# Nanobody design against a Peptoniphilus VOC domain-containing protein

Target, a VOC domain-containing protein from Peptoniphilus (possibly a single domain of it): MTPLTMTLGVEDVQSALYFYGDLFPVEINERQEKEGEILSARLTLFHIPFELVRDPRGPLADNGGITFTVEVEEDHLETLYDDALERDALPLLEPCFSGDGTLKTALFLDPFGFKWALTATVRC

Starting nanobody, numbered sequentially along the chain: DVQLQESGGGLVQAGGSLRLSCAASGSTSSINNRGWWRQAPGKEREFVARIFSGGLTDLADSVKGRFTISIDSAENTLALQMNRLKPEDTAVYYCFARQGKDYWGQGTQVTVSS

Predicted structure:
């Protein structure tokens, strides 16, 4: 594993696990629980280690400067974007093409305050 | 490509138990989650239960405490153990897998007589 882990403070770790596990093929490596509540979880998304930690104050990392970018297949981008919005994400950029038409991009803010970009290479 | 095949449906008296199975074949290594949905006559398809990697589960309120979802990784088989069945549980039960997009089985009928 890399020596770097992305730690996300979220108000409800279980809800975040459901959200990310529904959108992405996350591997949940371990969870720490107390009295039926998940206090933290370690997971791997596309070989990147993440940790979700319960923080009742909400996202501490939402400073407007960090965006997680995921490359997806073109025919899945709009469906994945719509799935995120159905799960209470907020639209930041509707799916659109680059000026030369070779790239499609969408952005959303997840319910936990983190920005995500979806990108796809457009094929003829 | 994921192919899903349900089994284990049937007729059972209220209060009884039934175990559904779903065999998955094809490219299953990157499945987001798997689960069960059901559709009663004249109703919309509704969520029943799902399971994520690491054993995290999510069950509909109407089945919590009565249904248990599990996966046998060695046989790549999803199971739904249904206990204390009620007539309201009567429906066609569909196996479900999310892997970028949604894959569905053909459905298996569960009928709970009063």
């Amino acid at each position: 594993m890399t020596p770097l882990t992305m730690t996300l403070g979220v108000e409800d770790v279980q809800s975040a696990l459901y959200f990310y596990g529904d959108l992405f093929p996350v591997e949940i490596n371990e969870r720490q629980e107390k009295e039926g509540e998940i206090l933290s979880a370690r997971l791997t998304l596309f070989h990147i280690p993440f940790e979700l930690v319960r923080d009742p104050r909400g996202p501490l990392a939402d400073n407007g400067g960090i965006t997680f970018t995921v490359e997806v297949e073109e025919d899945h981008l709009e469906t994945l974007y719509d799935d995120a919005l159905e799960r209470d994400a907020l639209p930041l950029l509707e799916p659109c093409f680059s000026g030369d038409g070779t790239l499609k991009t969408a952005l959303f803010l997840d319910p936990f305050g983190f920005k995500w970009a979806l990108t796809a290479t457009v094929r003829c | 490509d994921v192919q899903l095949q349900e089994s284990g449906g049937g007729l059972v008296q209220a209060g009884g138990s039934l175990r559904l199975s779903c065999a998955a074949s094809g490219s299953t290594s990157s499945i987001n989650n798997r689960g069960w949905w059901r559709q009663a006559p004249g109703k919309e398809r509704e969520f029943v239960a799902r399971i994520f990697s690491g054993g995290l589960t999510d069950l509909a309120d109407s089945v919590k405490g009565r249904f248990t979802i599990s996966i046998d990784s060695a046989e790549n088989t999803l199971a739904l153990q249904m206990n204390r069945l009620k007539p309201e549980d009567t429906a066609v039960y569909y196996c479900f897998a999310r892997q970028g997009k949604d894959y569905w089985g053909q459905g298996t009928q569960v009928t709970v007589s009063s």

All structures here are computer models, and all effects on binding are predicted from their interfaces rather than measured.

## 1. Arg50His

As far as predicted binding goes, Arg50His is highly detrimental. The binder's Arg50, in CDR2, forms a salt bridge with Asp22 on a target helix, and with histidine no reliable complex emerges. Histidine is shorter and mostly uncharged, so it probably cannot maintain that pairing. The starting sequence remains the working design.

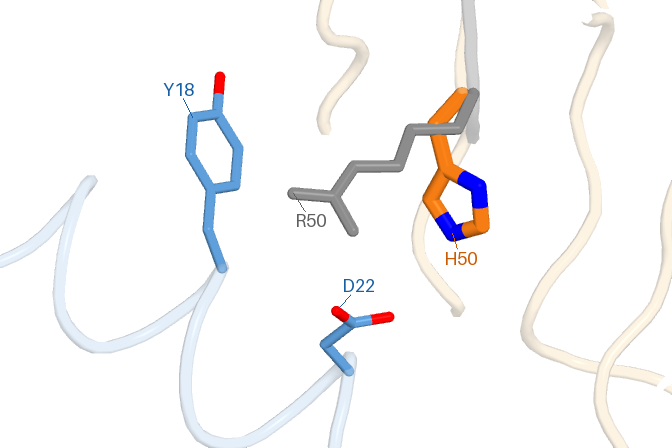
Arg50His laid onto the earlier pose near target Tyr18 and Asp22, with the old side chain gray, the new one orange and target residues blue. Each close-up shows one of several predicted models, with close polar atoms joined by dashes; a bond that most other predictions lack is treated as absent in the text.

## 2. Ser53Trp

When the binder is modified through Ser53Trp, its predicted affinity falls sharply. Ser53 in CDR2 hydrogen-bonds to the backbone of target Val26 and Ile28, where a loop runs into a strand. The tryptophan variant has no dependable pose, perhaps because a large ring cannot fit so close to the target's main chain. Serine stays.

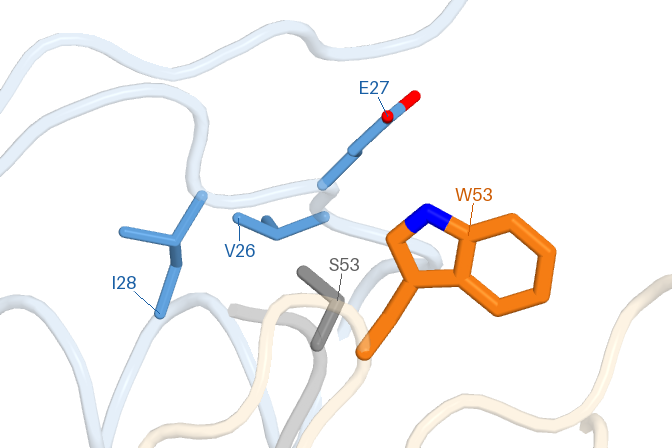
Ser53Trp beside target Val26, Glu27 and Ile28.

## 3. Arg98Lys

Binding with Arg98Lys is predicted to improve. Arg98 in CDR3 forms salt bridges with target Asp22 and Asp83, but also lies near the target's positively charged Arg87. Lysine keeps the Asp83 bridge and rests against Asp22 without bridging to it. In CDR1, binder Ser30 gains contact with target Pro25, and binder Asn32 adds a hydrogen bond to the backbone of target Leu23.

The smaller charged group may let the nanobody settle more comfortably, outweighing the lost bridge. Lys98 enters the working design.

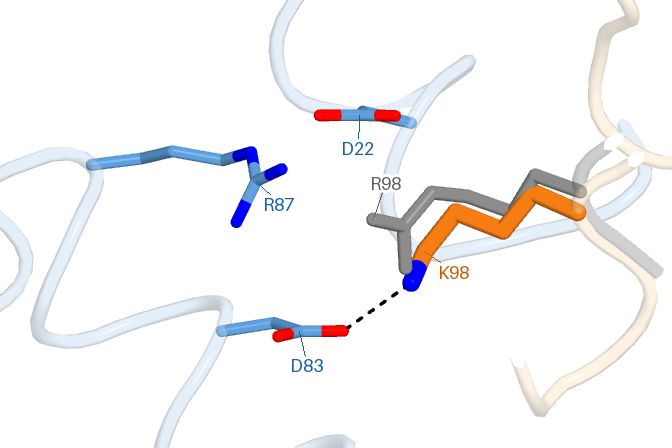
Arg98Lys among target Asp22, Asp83 and Arg87.

## 4. Asn32Arg

Introducing Asn32Arg is expected to lower binding. Asn32 in CDR1 hydrogen-bonds to the backbone of target Asp22 and Leu23 and lies against Phe24. Arginine preserves those interactions and also contacts Leu23 and Pro25, while binder Ser30 loses its hold on Pro25. This exchange does not clearly explain the decline. The working design keeps Asn32.

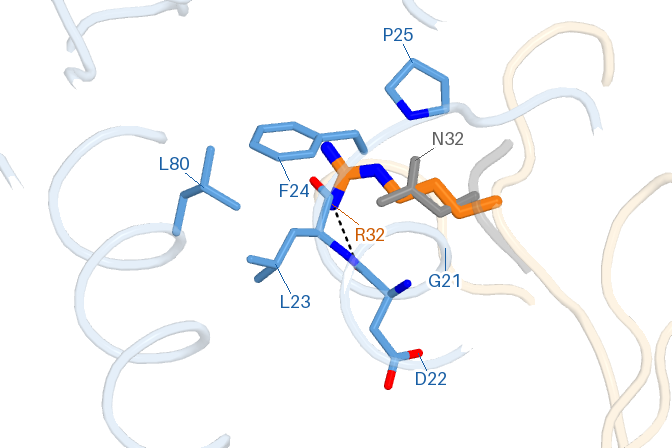
Asn32Arg along the target stretch from Gly21 to Pro25, with Leu80 also drawn.

## 5. Ser53Asn

Should Ser53Asn be adopted, the target is predicted to be held about equally tightly. In the working design, Ser53 hydrogen-bonds to the backbone of target Ile28. Asparagine bonds to the Val26 backbone, touches Glu27 and meets Ile28 main chain to main chain. Next door, binder Gly54 loses its backbone hydrogen bond to target Arg31. A modest polar side chain seems to fit, with gains and losses roughly cancelling, and serine is retained.

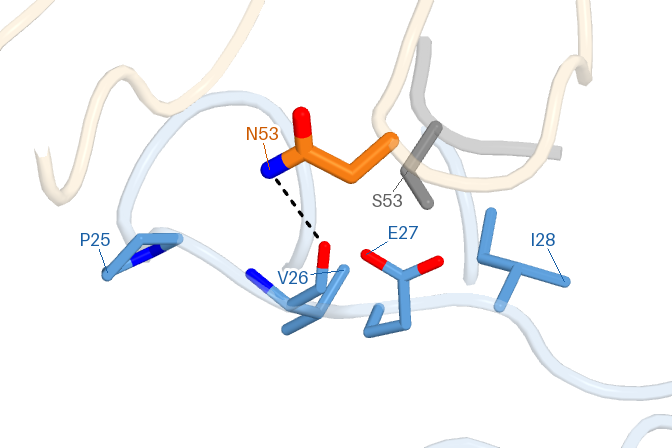
Ser53Asn beside target Pro25, Val26, Glu27 and Ile28.

## 6. Ser53Tyr

Applied to this binder, Ser53Tyr is predicted to be very damaging to binding. Serine's bond to the target's Ile28 backbone gives way to a model with no trustworthy placement. Tyrosine also has a hydroxyl, but carries it at the far end of a ring. Together with the tryptophan result, this suggests too little room for an aromatic group, and the mutation is dropped.

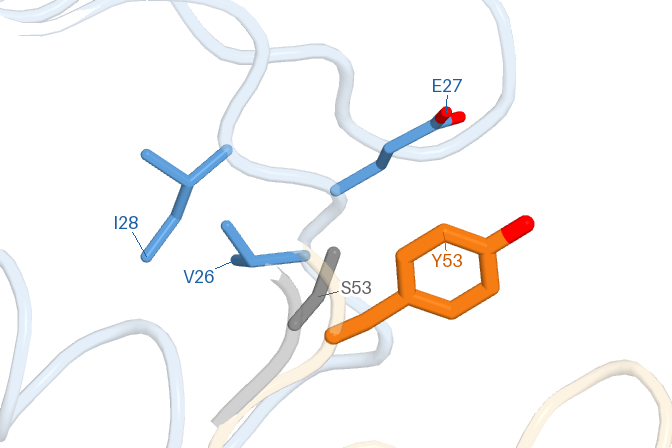
Ser53Tyr next to target Val26, Glu27 and Ile28.

## 7. Arg50Ile

For predicted binding, Arg50Ile is strongly detrimental. Isoleucine has no charge to offer target Asp22 in place of arginine's salt bridge, and the variant cannot be positioned with confidence. As with histidine, the likely cost is an acidic group left without this partner. Arg50 stays.

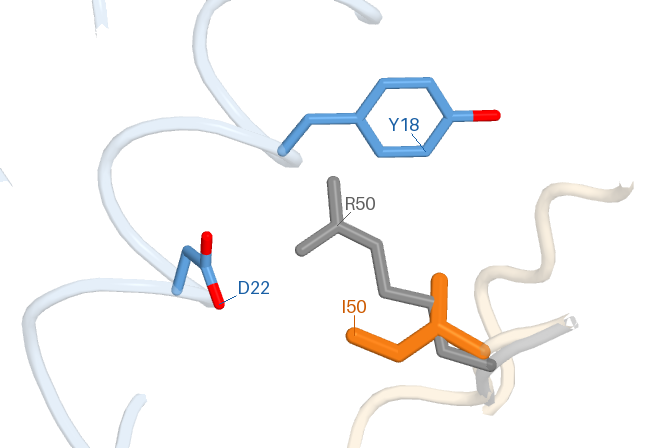
Arg50Ile superimposed on the earlier pose, near target Tyr18 and Asp22.

## 8. Asp58Lys

With the binder modified through Asp58Lys, its computed affinity drops steeply. Asp58 in CDR2 lies against target Tyr18, and lysine does the same. The losses appear in CDR1, where Ser30 leaves target Pro25 and Asn32 no longer bonds to the backbone of target Asp22 and Leu23.

One possibility is that reversing the charge disturbs the surroundings of the binder's Arg50 and shifts the whole nanobody, though the contacts do not establish this. Aspartate is kept.

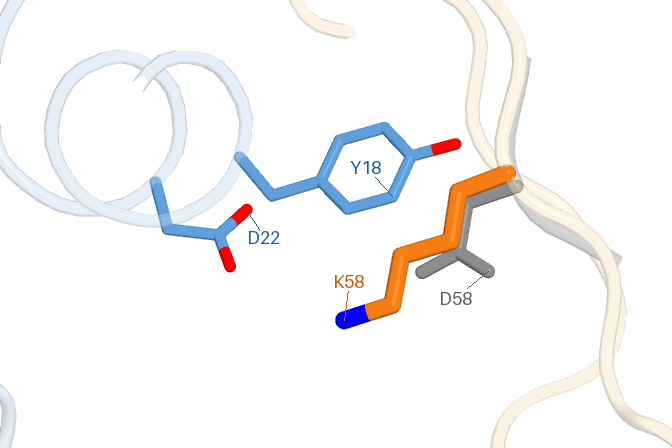
Asp58Lys near target Tyr18 and Asp22.

## 9. Asn32Asp+Arg50Leu+Leu56Phe

Binding with Asn32Asp+Arg50Leu+Leu56Phe is predicted to worsen greatly, and no credible complex is found. Aspartate lacks the amide with which Asn32 can donate hydrogen bonds to the target backbone, and leucine cannot replace Arg50's salt bridge to target Asp22. Phenylalanine enlarges CDR2's Leu56, which nestles among target Leu17, Tyr18, Ile28 and Arg31.

The earlier position 50 results suggest that losing arginine could suffice, but the effects cannot be separated. None of these mutations is kept.

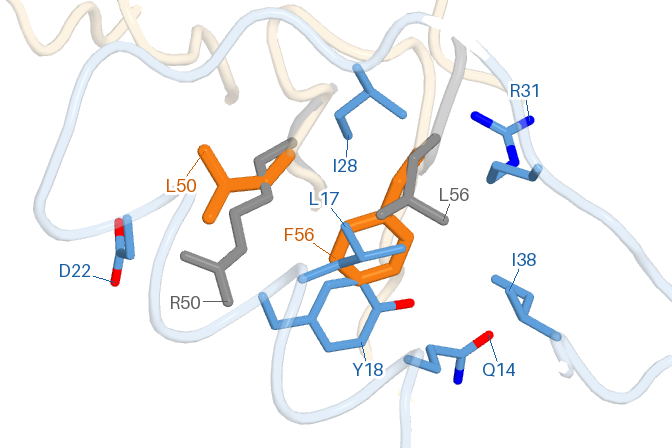
Leu56Phe and Arg50Leu laid onto the earlier pose, with target Leu17, Tyr18, Asp22, Ile28 and Arg31.

## 10. Gly100Ile

Introducing Gly100Ile is expected to raise binding. Gly100 in CDR3 only grazes His76 and Thr79 on a target helix, whereas isoleucine sits against His76. A branched nonpolar side chain can cover part of the histidine ring, so the gain plausibly comes from filling space that glycine leaves empty. Ile100 joins Lys98 in the working design.

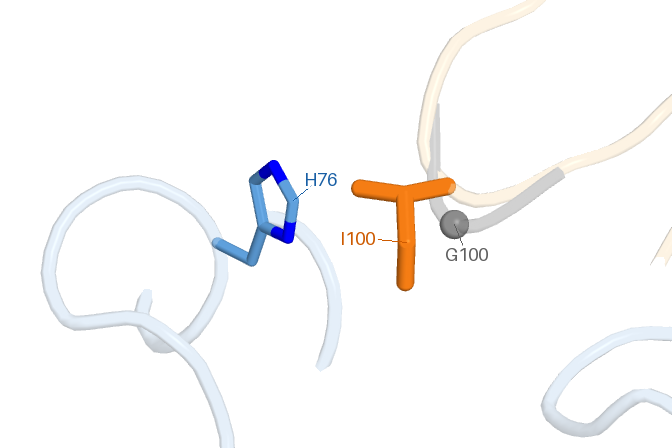
Gly100Ile beside target His76.

## 11. Asn32Arg

Should Asn32Arg be adopted now that Ile100 is present, the modelled grip on the target stays about the same. Arginine again keeps the hydrogen bonds to the backbone of target Asp22 and Leu23. Its longer chain lies along Leu23, Phe24 and Pro25, where asparagine lies against Asp22 and Phe24.

The penalty seen in design 4 does not recur, so the effect may depend on the rest of the binder. The working design is unchanged.

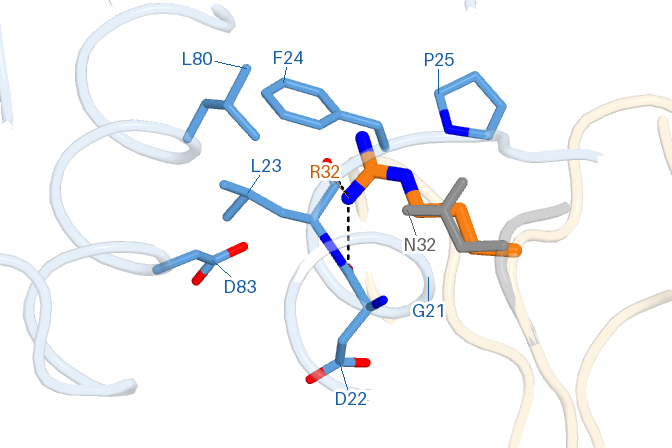
Asn32Arg with target Gly21 through Pro25, Leu80 and Asp83.

## 12. Asn32Trp

In this binder, Asn32Trp is predicted to be roughly neutral for binding. Tryptophan gives up asparagine's hydrogen bonds to the backbone of target Asp22 and Leu23 and spreads over Leu23, Phe24 and Pro25. Nonpolar contact apparently makes up for the lost bonds, and this position seems to have room for bulk. With no clear gain, Asn32 remains.

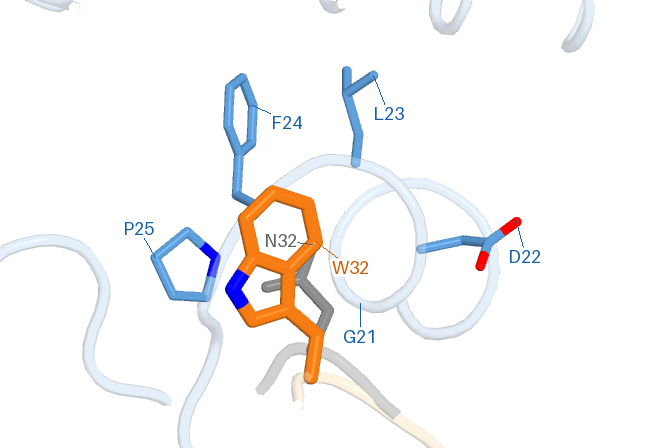
Asn32Trp along target Gly21 through Pro25.

## 13. Phe52Tyr

As far as predicted binding goes, Phe52Tyr is about neutral. Phe52 in CDR2 rests on target Tyr18 and Gly21, whose lack of a side chain lets a ring approach the helix closely. Tyrosine preserves this and adds contact and a hydrogen bond with Asp22. That bond may add little because the aspartate already has partners, including binder Arg50. Phenylalanine is retained.

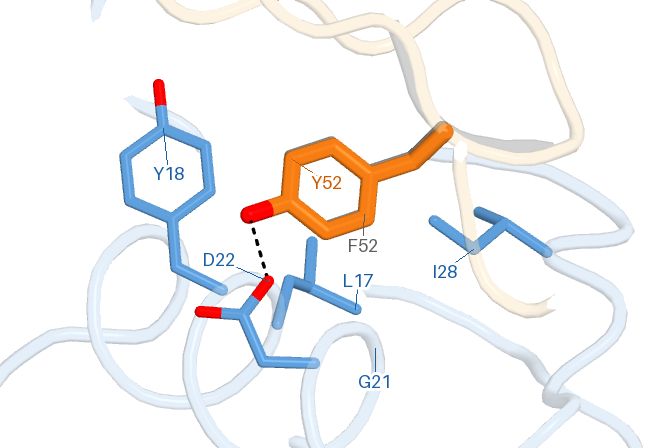
Phe52Tyr near target Leu17, Tyr18, Gly21, Asp22 and Ile28.

## 14. Gly55Tyr

Modifying the binder through Gly55Tyr makes its expected affinity fall far. Gly55 in CDR2 only brushes target Arg31, and with tyrosine there is no convincing binding arrangement. Glycine can adopt backbone angles that other residues resist, so tyrosine may distort the loop or simply crowd the target. Gly55 stays.

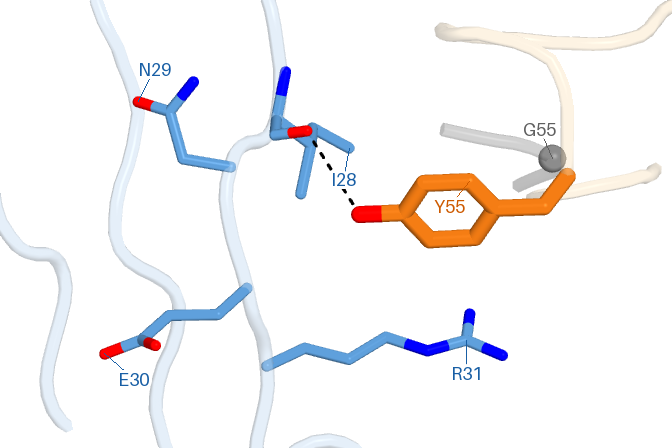
Gly55Tyr beside target Ile28, Asn29, Glu30 and Arg31.

## 15. Arg50Lys+Phe52Arg+Ser53Arg

Binding with Arg50Lys+Phe52Arg+Ser53Arg is predicted to become much worse, with no reliable pose. Lysine keeps the charge that Arg50 presents to target Asp22, but has less reach and a different bonding geometry. The new arginines replace the ring on target Tyr18 and Gly21 and the small serine beside target Glu27 and Ile28.

Nearby acidic residues do not appear to make up for so much change in CDR2. No single mutation can be blamed, and the set is discarded.

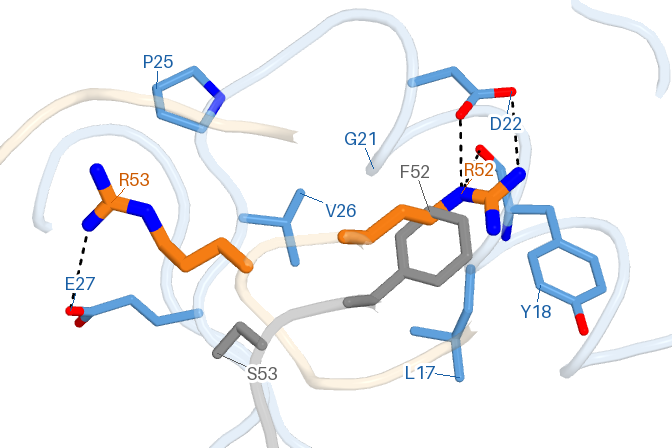
Phe52Arg and Ser53Arg near target Tyr18, Gly21, Asp22, Val26 and Glu27.

## 16. Asn32Arg+Ser53Thr+Ile100Pro

Introducing Asn32Arg+Ser53Thr+Ile100Pro is expected to lower binding severely. Arg32 keeps the hydrogen bond to the target's Leu23 backbone but not to Asp22's. Thr53 only skims target Val26, Glu27 and Ile28, losing serine's bond to Ile28. Pro100 still contacts target His76, while binder Asn33 loses its bond to the backbone of target Gly21.

Asn32Arg alone is neutral in this background, which points toward threonine's branching, proline's rigidity or the combination. The working design takes none of them.

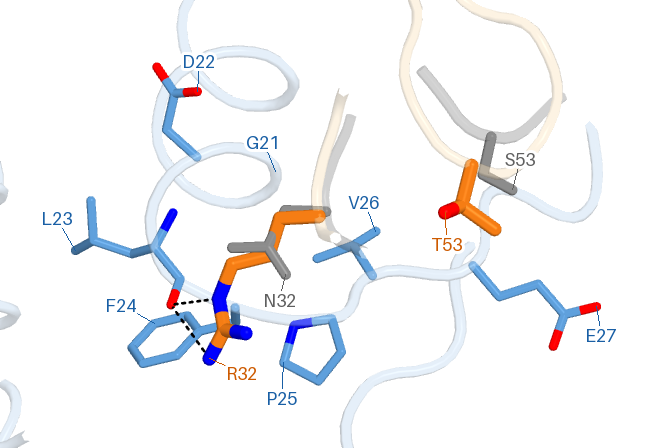
Asn32Arg and Ser53Thr along the target segment from Gly21 to Glu27.

## 17. Leu56Ile+Lys98Pro+Ile100Thr

Should Leu56Ile+Lys98Pro+Ile100Thr be adopted, the target is predicted to be held far more weakly. The binder's placement becomes uncertain. Isoleucine reshapes the side chain facing target Leu17, Tyr18 and Ile28, and threonine offers target His76 less nonpolar surface. Proline removes the charge paired with target Asp83 and constrains the CDR3 backbone. That looks the most disruptive change, but it is not tested alone, and the set is rejected.

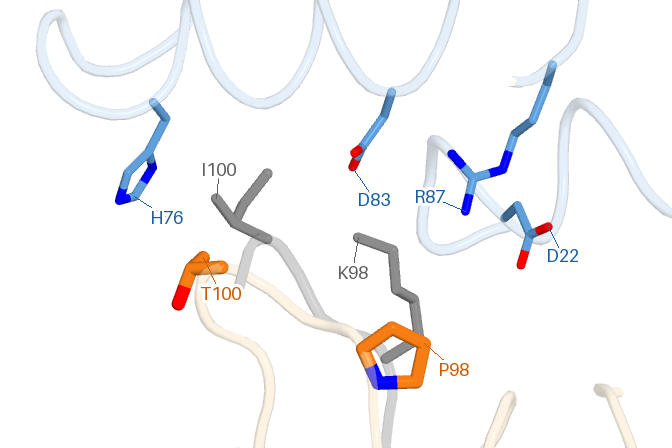
Ile100Thr and Lys98Pro overlaid on the earlier pose, with target Asp22, His76, Asp83 and Arg87.

## 18. Asn32Arg+Thr57Leu+Gln99Ala

Applied to this binder, Asn32Arg+Thr57Leu+Gln99Ala is predicted to be beneficial for binding. Arg32 keeps the hydrogen bonds to the backbone of target Asp22 and Leu23, and lies against Leu23 and Phe24 instead of Asp22 and Phe24. Position 57 in CDR2 bonds to target Tyr18 through its main chain, which leucine does just as threonine did. Neither glutamine nor alanine at position 99 in CDR3 makes lasting contact with the target.

These contacts leave the gain unexplained. It may reflect the shape of the loops, and no one mutation can be credited. All three enter the working design.

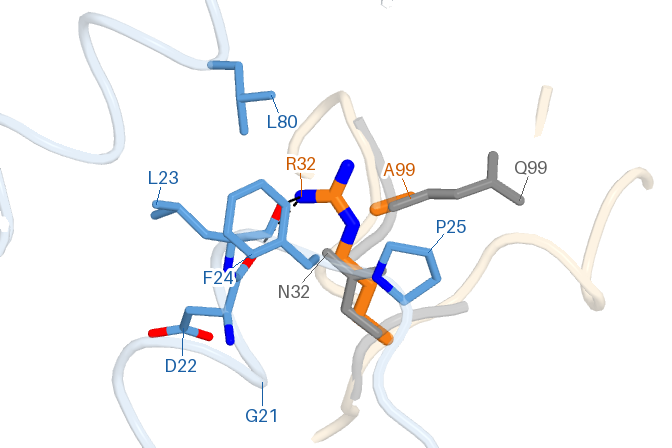
Asn32Arg and Gln99Ala, with target Gly21 through Pro25 and Leu80.

## 19. Arg50Tyr

For predicted binding, Arg50Tyr is highly detrimental. Arginine's salt bridge to target Asp22 is given up, and no dependable complex results. Tyrosine can donate a hydrogen bond but has no positive charge, so like histidine and isoleucine it seems a poor substitute. Arg50 is kept.

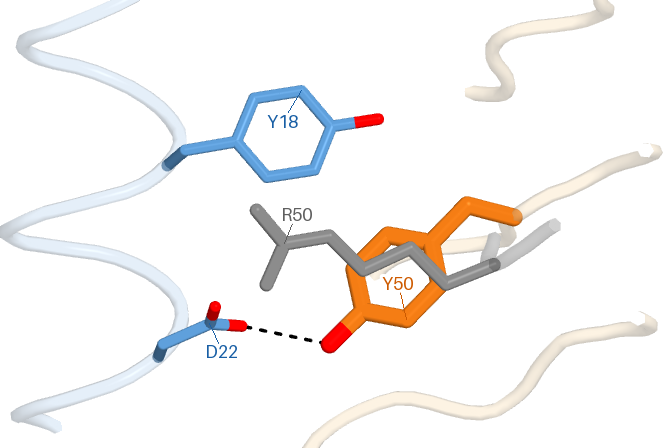
Arg50Tyr near target Tyr18 and Asp22.

## The resulting nanobody

The best overall is design 18, which differs from the start by Asn32Arg+Thr57Leu+Arg98Lys+Gln99Ala+Gly100Ile. Its predicted binding is far better than the starting nanobody's, and its interface is modelled with confidence.

Final sequence: DVQLQESGGGLVQAGGSLRLSCAASGSTSSIRNRGWWRQAPGKEREFVARIFSGGLLDLADSVKGRFTISIDSAENTLALQMNRLKPEDTAVYYCFAKAIKDYWGQGTQVTVSS

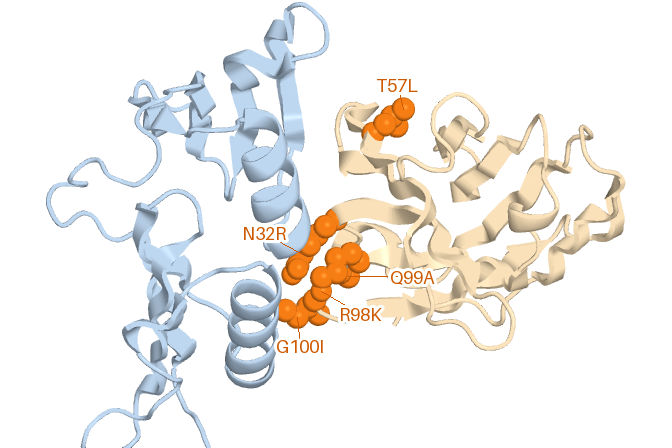
The whole final complex, with the target pale blue, the binder pale orange and side chains that differ from the start as orange spheres.

## What this target wants from a binder

The predictions favor a binder anchored around the target's Asp22. Binder Arg50 forms a salt bridge with it and Asn33 adds a hydrogen bond, and every variant lacking Arg50 loses its pose. Nearby, the models favor an aromatic ring at binder position 52 over target Tyr18 and Gly21. They also retain Leu56 against target Leu17, Tyr18, Ile28 and Arg31, although that leucine is only changed in combinations.

Along the target's strands, the predictions favor serine or asparagine at binder position 53 and glycine at 55. In CDR3, they prefer lysine to arginine at 98, facing target Asp83 despite the nearby Arg87, and isoleucine to glycine at 100, against target His76. Binder position 32 is more permissive: once Ile100 is present, asparagine, arginine and tryptophan perform alike. Leu57 and Ala99 are supported only together with Arg32.

The changes to avoid, on these predictions, are replacing Arg50, putting aromatic bulk at 53 or 55, and reversing the charge of Asp58. Proline at 98 or 100 is also suspect, though it appears only alongside other mutations.